# Editing a nanobody against ribosomal protein bS6

A tryptophan, the only one in the target sequence, sits on a β-strand at the site studied here. The target is small ribosomal subunit protein bS6 from *Clostridium botulinum*, and the binder is a nanobody. Every structure and binding outcome here comes from computation, not experiment.

Target sequence: MRKYETVFILNPALDEEGYKANVEKFKGVIENSGGTVDNVDLWGKRKLAYEVKKVSEGYYTLMNFTADTELPKELDRVFRITDTVIRHMIITQE

Starting nanobody: QVQLQESGGGLVQAGGSLRLSCAASGRTSSIRVMGWFRQAPGKEREFVTAIILIFGGTNYADSVKGRFTISRDNAKNTAYLQMNSLKPEDTAVYYCAGSRSLRTSSESKYGYWGQGTQVTVSS

Predicted starting complex, target first:
Amino acid sequence: MRKYETVFILNPALDEEGYKANVEKFKGVIENSGGTVDNVDLWGKRKLAYEVKKVSEGYYTLMNFTADTELPKELDRVFRITDTVIRHMIITQE
Amino acid sequence: QVQLQESGGGLVQAGGSLRLSCAASGRTSSIRVMGWFRQAPGKEREFVTAIILIFGGTNYADSVKGRFTISRDNAKNTAYLQMNSLKPEDTAVYYCAGSRSLRTSSESKYGYWGQGTQVTVSS
């Protein structure tokens, strides 16, 4: 088991229920695969460094989690195929 | 090895503006977040603002929202803090900080610190 950090950025056109549903989805990916979500930090809407898919802001969520080495690969895959996610990054916590 | 150097502090009248800079040097590619903290005399150091360098997402303490803006210049490895509508309560030593972690408001996650620059706001 190792510690990881992730930031993912959701489409700003979603409403509060949409943000909540997406955050719960990604928490579920972690928890249903044997991981533990250690911390969730909901920043809300923030500007992006530059436009992504014709938007200049997004809804930022940061999470810390503990998982085996395969779980981050699955989380990355789910981020990539989820249309509401504009950007994401997963890093190993040092 | 990362070194952070603040500049731009000084004395300014209430209602005025000041721009701080933080130049990063050394192995800066390991830094994920740059932030600003401040410490007034007799108080604990407090979070002011931070930026996630790769995405540009920013976070601000409530006391500075709408008045302060953090930005960065990737070519110069420099973060900036634009401080507008300054109040005497903003008087403090301002520290630039860098983190390898994505957690932006937790002081304990910042591993790199500048020496600080004094900002004094007179009424």
């Amino acid at each position: 088991m190792r510690k990881y950090e992730t930031v993912f950025i959701l489409n700003p056109a979603l409403d509060e229920e949409g943000y909540k549903a997406n955050v719960e989805k990604f928490k579920g990916v972690i928890e249903n695969s044997g991981g533990t979500v250690d911390n969730v930090d909901l920043w809300g809407k923030r500007k992006l460094a530059y436009e992504v898919k014709k938007v200049s802001e997004g809804y930022y969520t940061l999470m810390n989690f503990t998982a085996d080495t395969e779980l981050p690969k699955e989380l990355d895959r789910v981020f990539r195929i989820t249309d509401t996610v504009i950007r994401h990054m997963i890093i190993t916590q040092e | 090895q990362v070194q952070l150097q603040e500049s731009g502090g000084g004395l300014v009248q209430a209602g005025g503006s000041l721009r701080l800079s933080c130049a990063a040097s050394g192995r800066t590619s390991s830094i994920r977040v740059m932030g600003w903290f401040r410490q007034a005399p007799g108080k604990e150091r407090e979070f002011v603002t931070a930026i996630i360098l790769i995405f540009g997402g920013t976070n601000y303490a409530d006391s500075v929202k709408g008045r302060f803006t953090i930005s960065r210049d990737n070519a110069k490895n420099t973060a900036y803090l634009q401080m507008n509508s300054l109040k005497p309560e903003d008087t403090a030593v301002y520290y630039c900080a860098g983190s390898r972690s994505l957690r932006t408001s937790s002081e304990s996650k910042y591993g790199y610190w500048g020496q600080g620059t004094q900002v004094t706001v007179s009424s």

Numbering runs sequentially along each chain, not by an antibody scheme. Each round edits the template, the best nanobody so far. CDR1, CDR2 and CDR3 are its binding loops.

## Leu102→Phe

What does Leu102→Phe do in CDR3? It gives a better predicted binder, which becomes the template. Both residues make a backbone hydrogen bond to target Glu5 and pack on target Val7 and Ile91. The ring also reaches target Leu62 and Met89, probably covering this hydrophobic patch more fully, though some packing on target Glu5, Thr6 and Asn64 is lost.

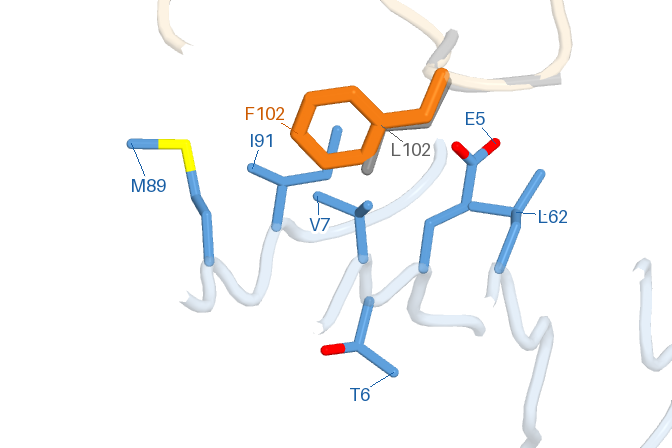
Leu102→Phe near Glu5, Val7, Leu62, Met89 and Ile91, with the old side chain gray, the new one orange and target residues blue. Dashes in these pictures mark polar contacts in a single prediction; the text follows the consensus of the predictions, so the two can differ.

## Phe55→Leu

How does Phe55→Leu fare in CDR2? Predicted affinity is much lower. Leucine still touches target Val7, His88 and Met89, but loses packing on target Ile9, Tyr60 and Arg87, along with backbone hydrogen bonds to target Ala49 and Tyr60. Neighboring contacts rearrange too, suggesting that the ring helps seat the whole loop.

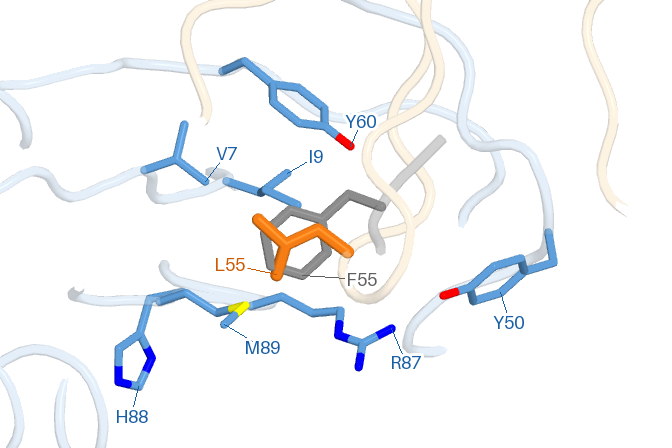
Phe55→Leu with target Val7, Ile9, Tyr60, Arg87, His88 and Met89.

## Gly57→Ser

What follows from Gly57→Ser in CDR2? The calculation strongly disfavors it. Glycine's backbone hydrogen-bonds to target Tyr60, whereas the serine variant has no reliable modelled pose. The loop may need glycine's compactness or unusual backbone angles.

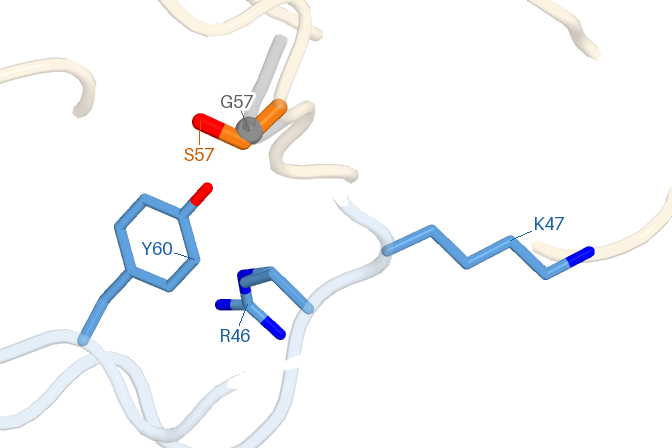
Gly57→Ser beside target Arg46, Lys47 and Tyr60.

## Gly57→Asn

How does Gly57→Asn compare with the template? It is predicted to bind far worse, and again cannot be placed with confidence. Asparagine often tolerates glycine-like backbone angles, so lack of room near target Tyr60 is a plausible explanation for both variants.

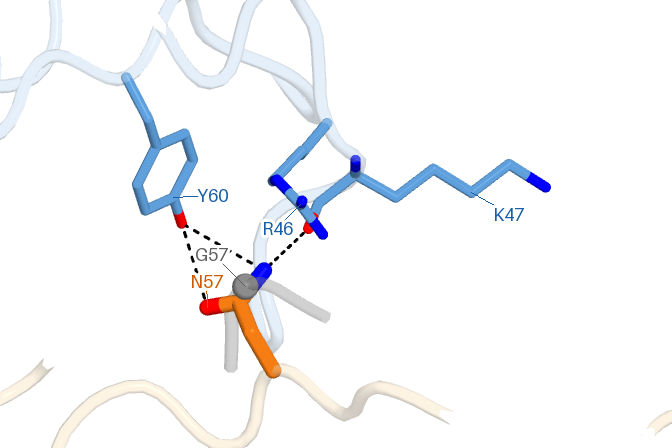
Gly57→Asn beside target Arg46, Lys47 and Tyr60.

## Phe55→Tyr

What does Phe55→Tyr change? The result is a poorer predicted binder. Tyrosine keeps the backbone bonds and adds a hydrogen bond to the backbone of target His88, but no longer packs on target His88 or Met89. Accommodating the hydroxyl may cost more than the new bond returns.

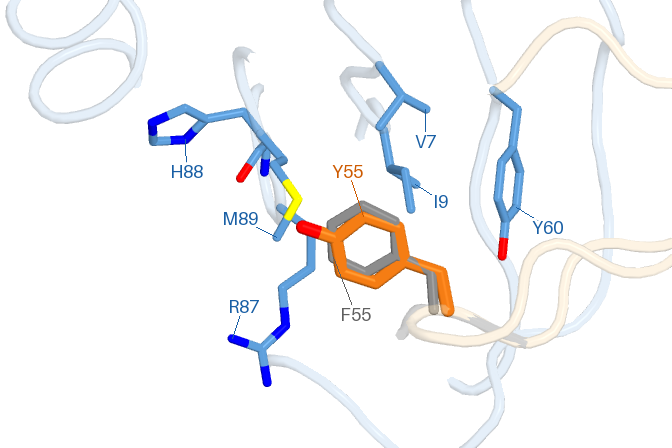
Phe55→Tyr with target Val7, Ile9, Tyr60, Arg87, His88 and Met89.

## Ser101→Thr/Phe102→Leu

What happens with Ser101→Thr/Phe102→Leu in CDR3? Predicted affinity is far lower. The template holds target Glu5 through both positions, while this variant has no dependable pose. Leu102 formed an interface in the starting nanobody, so threonine's extra methyl group is the likelier cause of the lost pose.

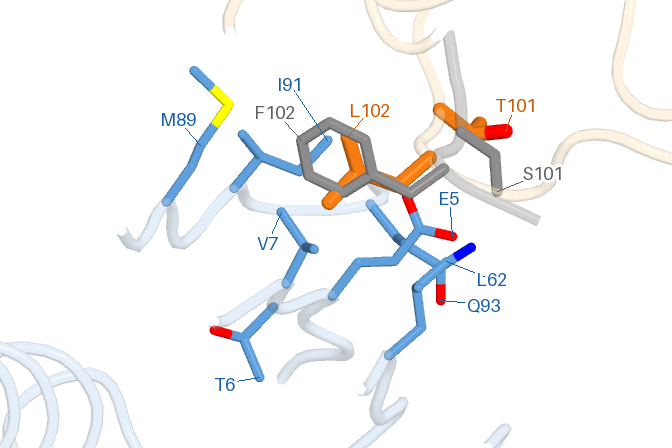
Ser101→Thr/Phe102→Leu near target Glu5, Val7, Leu62, Met89, Ile91 and Gln93.

## Phe102→Tyr

What is the effect of Phe102→Tyr? It is heavily disfavored by the calculation, which finds no convincing complex. Phenylalanine lies against target Val7, Leu62, Met89 and Ile91, where an added hydroxyl would probably lack room or a polar partner.

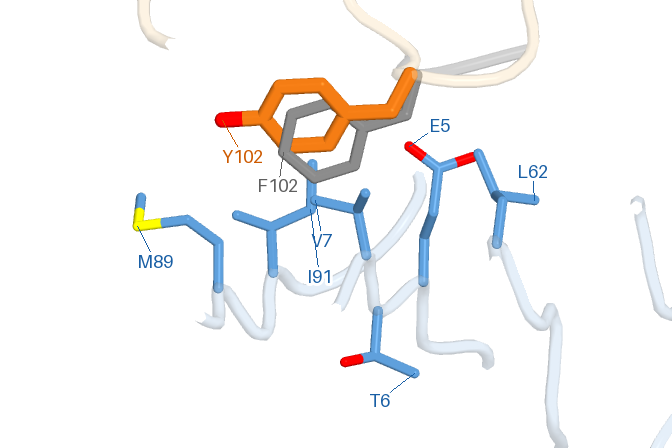
Phe102→Tyr near target Val7, Leu62, Met89 and Ile91.

## Arg32→Tyr

How does Arg32→Tyr fare in CDR1? The nanobody is predicted to bind better, and the edit joins Phe102 in the template. Arginine packs on target Ile91, while tyrosine covers target Met89 as well. An uncharged ring seems the closer match for these nonpolar side chains.

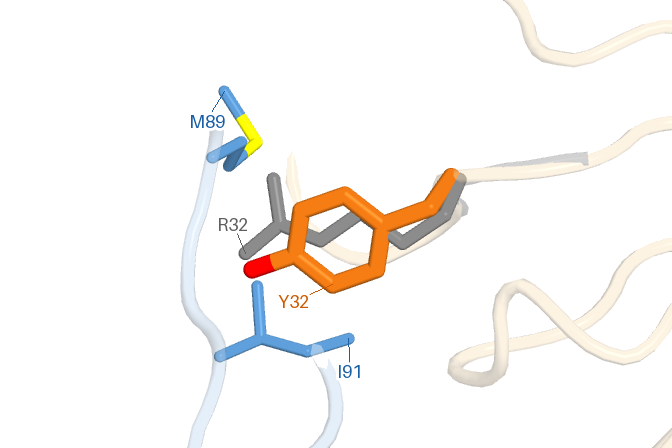
Arg32→Tyr against target Met89 and Ile91.

## Ile52→Leu/Phe55→Leu

What comes of Ile52→Leu/Phe55→Leu in CDR2? The pair yields a poorer predicted binder. Leu52 packs on target Trp43 and Tyr60 as isoleucine does. Leu55 gives up packing on target Ile9 and Tyr60, and the backbone bond to target Ala49 passes to nanobody Gly56. The missing ring may be responsible, but the edits are not separated here.

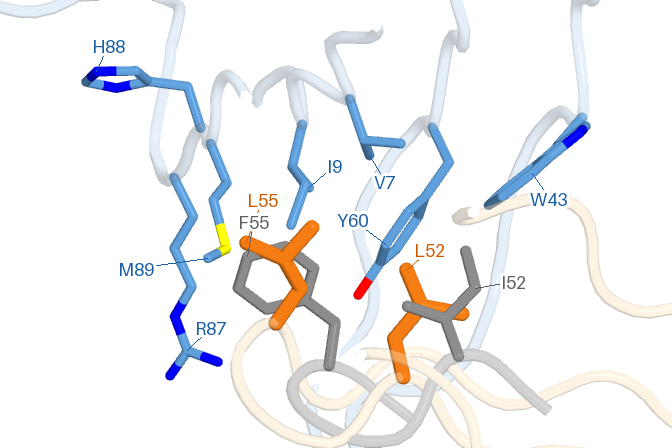
Ile52→Leu/Phe55→Leu with target Val7, Ile9, Trp43, Tyr60 and Met89.

## Ile54→Asp/Phe55→Leu

Where does Ile54→Asp/Phe55→Leu leave the design? Predicted affinity is lower. Position 54 trades packing on target Met89 for a backbone hydrogen bond to target Arg87, with no salt bridge. Leu55 again misses target Ile9 and Tyr60, so both edits remove hydrophobic contact and either could contribute.

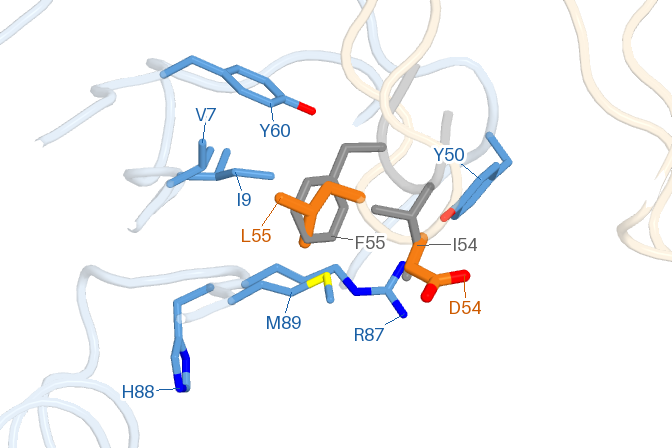
Ile54→Asp/Phe55→Leu with target Ile9, Tyr60, Arg87 and Met89.

## Phe55→Leu/Phe102→Lys

What does Phe55→Leu/Phe102→Lys do across CDR2 and CDR3? This variant is predicted to bind much worse and has no trustworthy pose. Both rings that pack on target Val7 and Met89 are gone. Leu55 alone still permits a pose, so a charge on the hydrophobic patch is a plausible further burden.

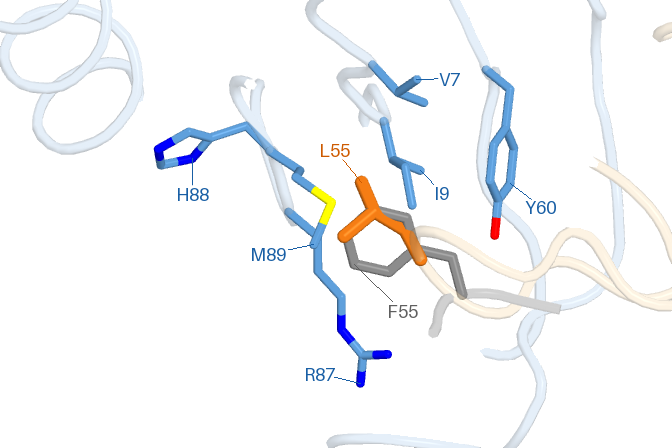
The Phe55→Leu edit of this pair, near target Val7, Ile9, Tyr60 and Met89.

## Ile54→Asp

How does Ile54→Asp fare alone? The calculation disfavors it. Aspartate still touches target Met89, so the contacts do not explain the drop. One possibility is the cost of shielding a carboxylate from water beside a nonpolar residue.

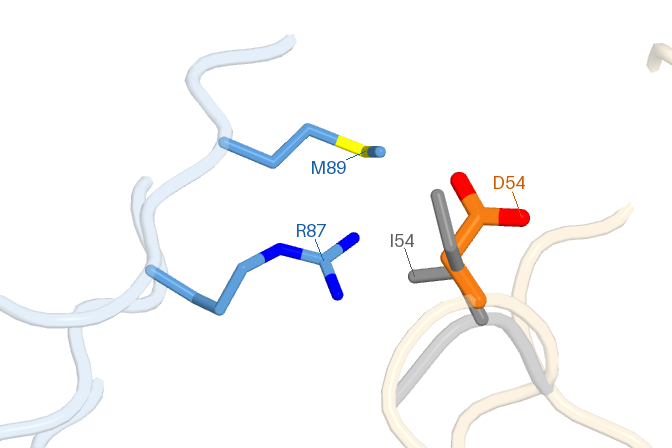
Ile54→Asp near target Arg87 and Met89.

## Phe55→Leu with Tyr32 present

What does Phe55→Leu do now that the template carries Tyr32? It is a poorer predicted binder, though by less than in its earlier solo round. Leucine loses packing on target Ile9 and Tyr60 and both backbone bonds. New backbone bonds from nanobody Ile54 to target Arg87 and from nanobody Gly56 to target Ala49 apparently do not compensate.

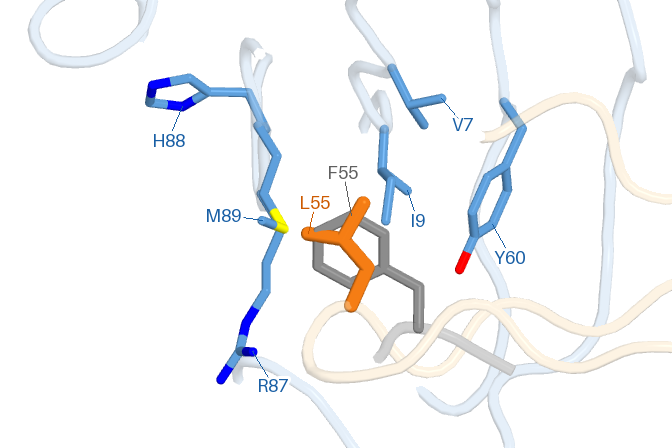
Phe55→Leu with target Val7, Ile9, Tyr60, Arg87, His88 and Met89.

## Ile52→Trp

What results from Ile52→Trp? Predicted affinity is much lower. Tryptophan keeps the packing on target Trp43 and Tyr60 and adds target Arg46, while nanobody Arg103 gains a salt bridge to target Asp41. However, nanobody Phe55 loses its backbone bond to target Tyr60, and nanobody Thr104 leaves target Trp43. The bulky ring may push its neighbors out of place.

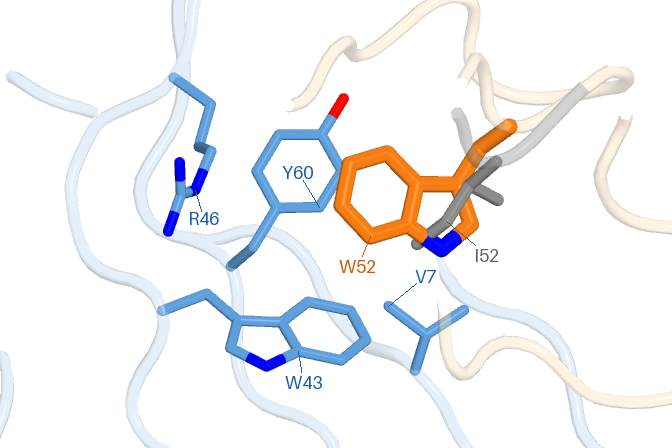
Ile52→Trp near target Val7, Trp43, Arg46 and Tyr60.

## Asn59→Phe/Ser106→Ile

What does Asn59→Phe/Ser106→Ile bring to CDR2 and CDR3? It makes a far better predicted binder, and both edits enter the template. Asn59 packs on target Trp43, while Phe59 packs on target Arg46 too, an aromatic and a cationic partner that each suit a ring. Position 106 has no steady target contact before or after. Phe59 is thus the likelier contributor, but neither edit is tested alone.

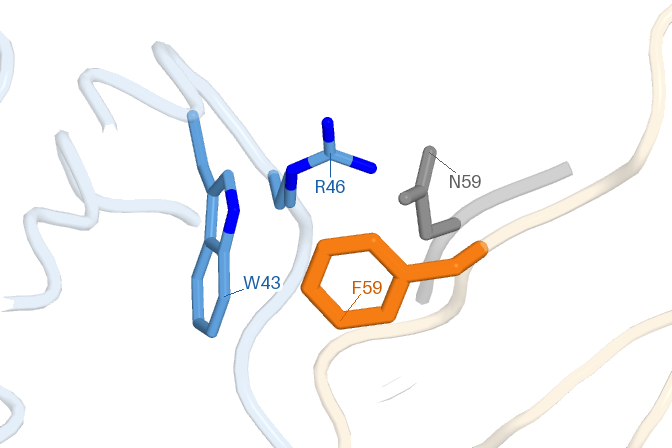
The Asn59→Phe edit of this pair, against target Trp43 and Arg46.

## Tyr32→Trp

How does Tyr32→Trp compare? Predicted affinity is essentially unchanged, and the template keeps tyrosine. Either ring packs on target Met89 and Ile91, so the larger one finds no new partner, and nanobody Phe102 loses touch with target Leu62.

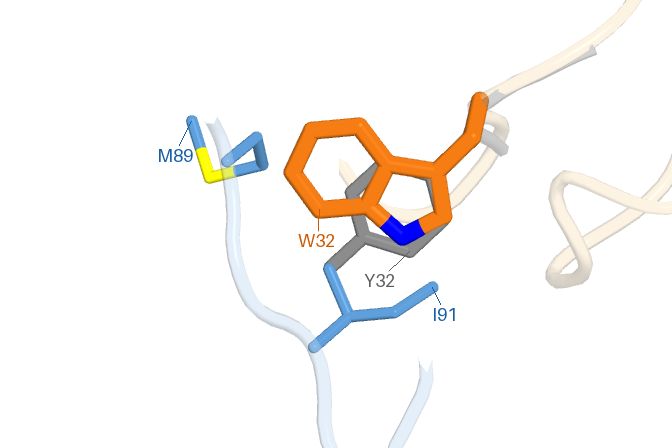
Tyr32→Trp against target Met89 and Ile91.

## Ser101→Asp

What is the outcome of Ser101→Asp? The calculation strongly disfavors it. Serine hydrogen-bonds to target Glu5, whereas aspartate puts a negative charge beside that carboxylate. It bonds to target Gln93, but nanobody Arg100 loses its own backbone bond there. Repulsion is the likely cause, and the threonine variant hints that space is also tight.

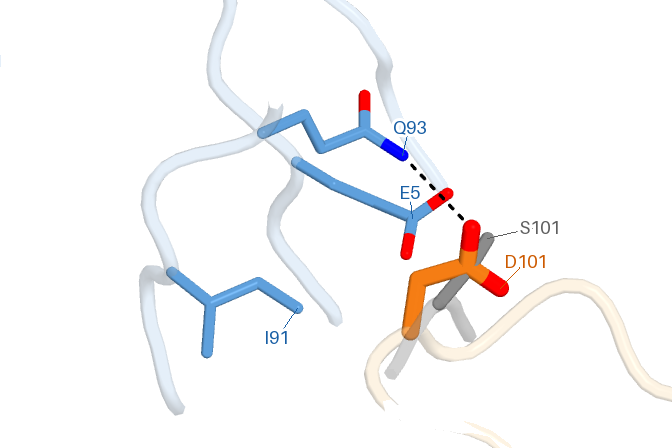
Ser101→Asp near target Glu5, Ile91 and Gln93.

## Gly56→Thr

What does Gly56→Thr do in CDR2? The variant is predicted to bind far worse. Glycine only grazes target Lys47, Ala49 and Tyr60. Threonine packs on target Ala49 and hydrogen-bonds to its backbone, but nanobody Phe55 loses its backbone bonds to target Ala49 and Tyr60. The new contacts seem to come at the expense of the loop's fit.

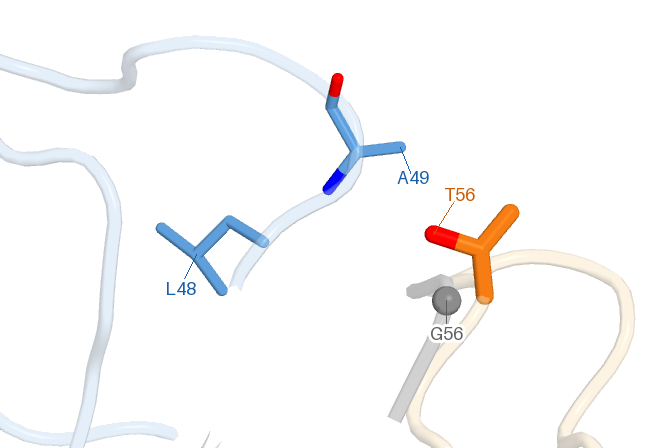
Gly56→Thr beside target Leu48 and Ala49.

## The resulting design

The best design carries Arg32→Tyr/Asn59→Phe/Leu102→Phe/Ser106→Ile. It is predicted to bind far better than the starting nanobody, and its interface is modelled with confidence.

Final nanobody: QVQLQESGGGLVQAGGSLRLSCAASGRTSSIYVMGWFRQAPGKEREFVTAIILIFGGTFYADSVKGRFTISRDNAKNTAYLQMNSLKPEDTAVYYCAGSRSFRTSIESKYGYWGQGTQVTVSS

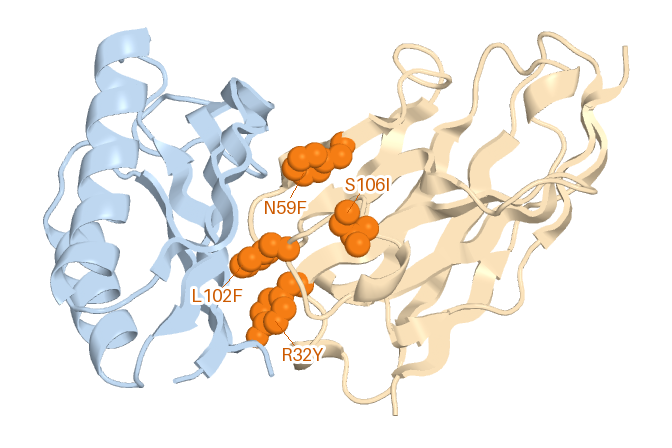
The final complex, with the target pale blue, the nanobody pale orange and side chains that differ from the start as orange spheres.

## What this target wants from a binder

The predictions favor aromatic cover of the target's hydrophobic strands. Nanobody Phe55 spans target Val7, Ile9, Tyr60 and Met89, while nanobody Phe102 covers target Val7, Leu62, Met89 and Ile91. Phenylalanine is preferred to leucine or tyrosine at both positions. Nanobody position 32 takes tyrosine or tryptophan over target Met89 and Ile91. Nanobody Phe59 appears to suit target Trp43 and Arg46, although it is only tested together with Ile106.

Around these rings, the calculation favors keeping the nanobody's Ile52 and Ile54 for nonpolar packing, Gly56 and Gly57 for a close backbone fit near target Ala49 and Tyr60, and Ser101 as a small hydrogen-bond donor to target Glu5.

It disfavors replacing either glycine, tryptophan's bulk at position 52, charge against the hydrophobic patch, and an acid beside target Glu5. In these predictions, a new contact tends not to pay when it displaces the backbone hydrogen bonds of CDR2.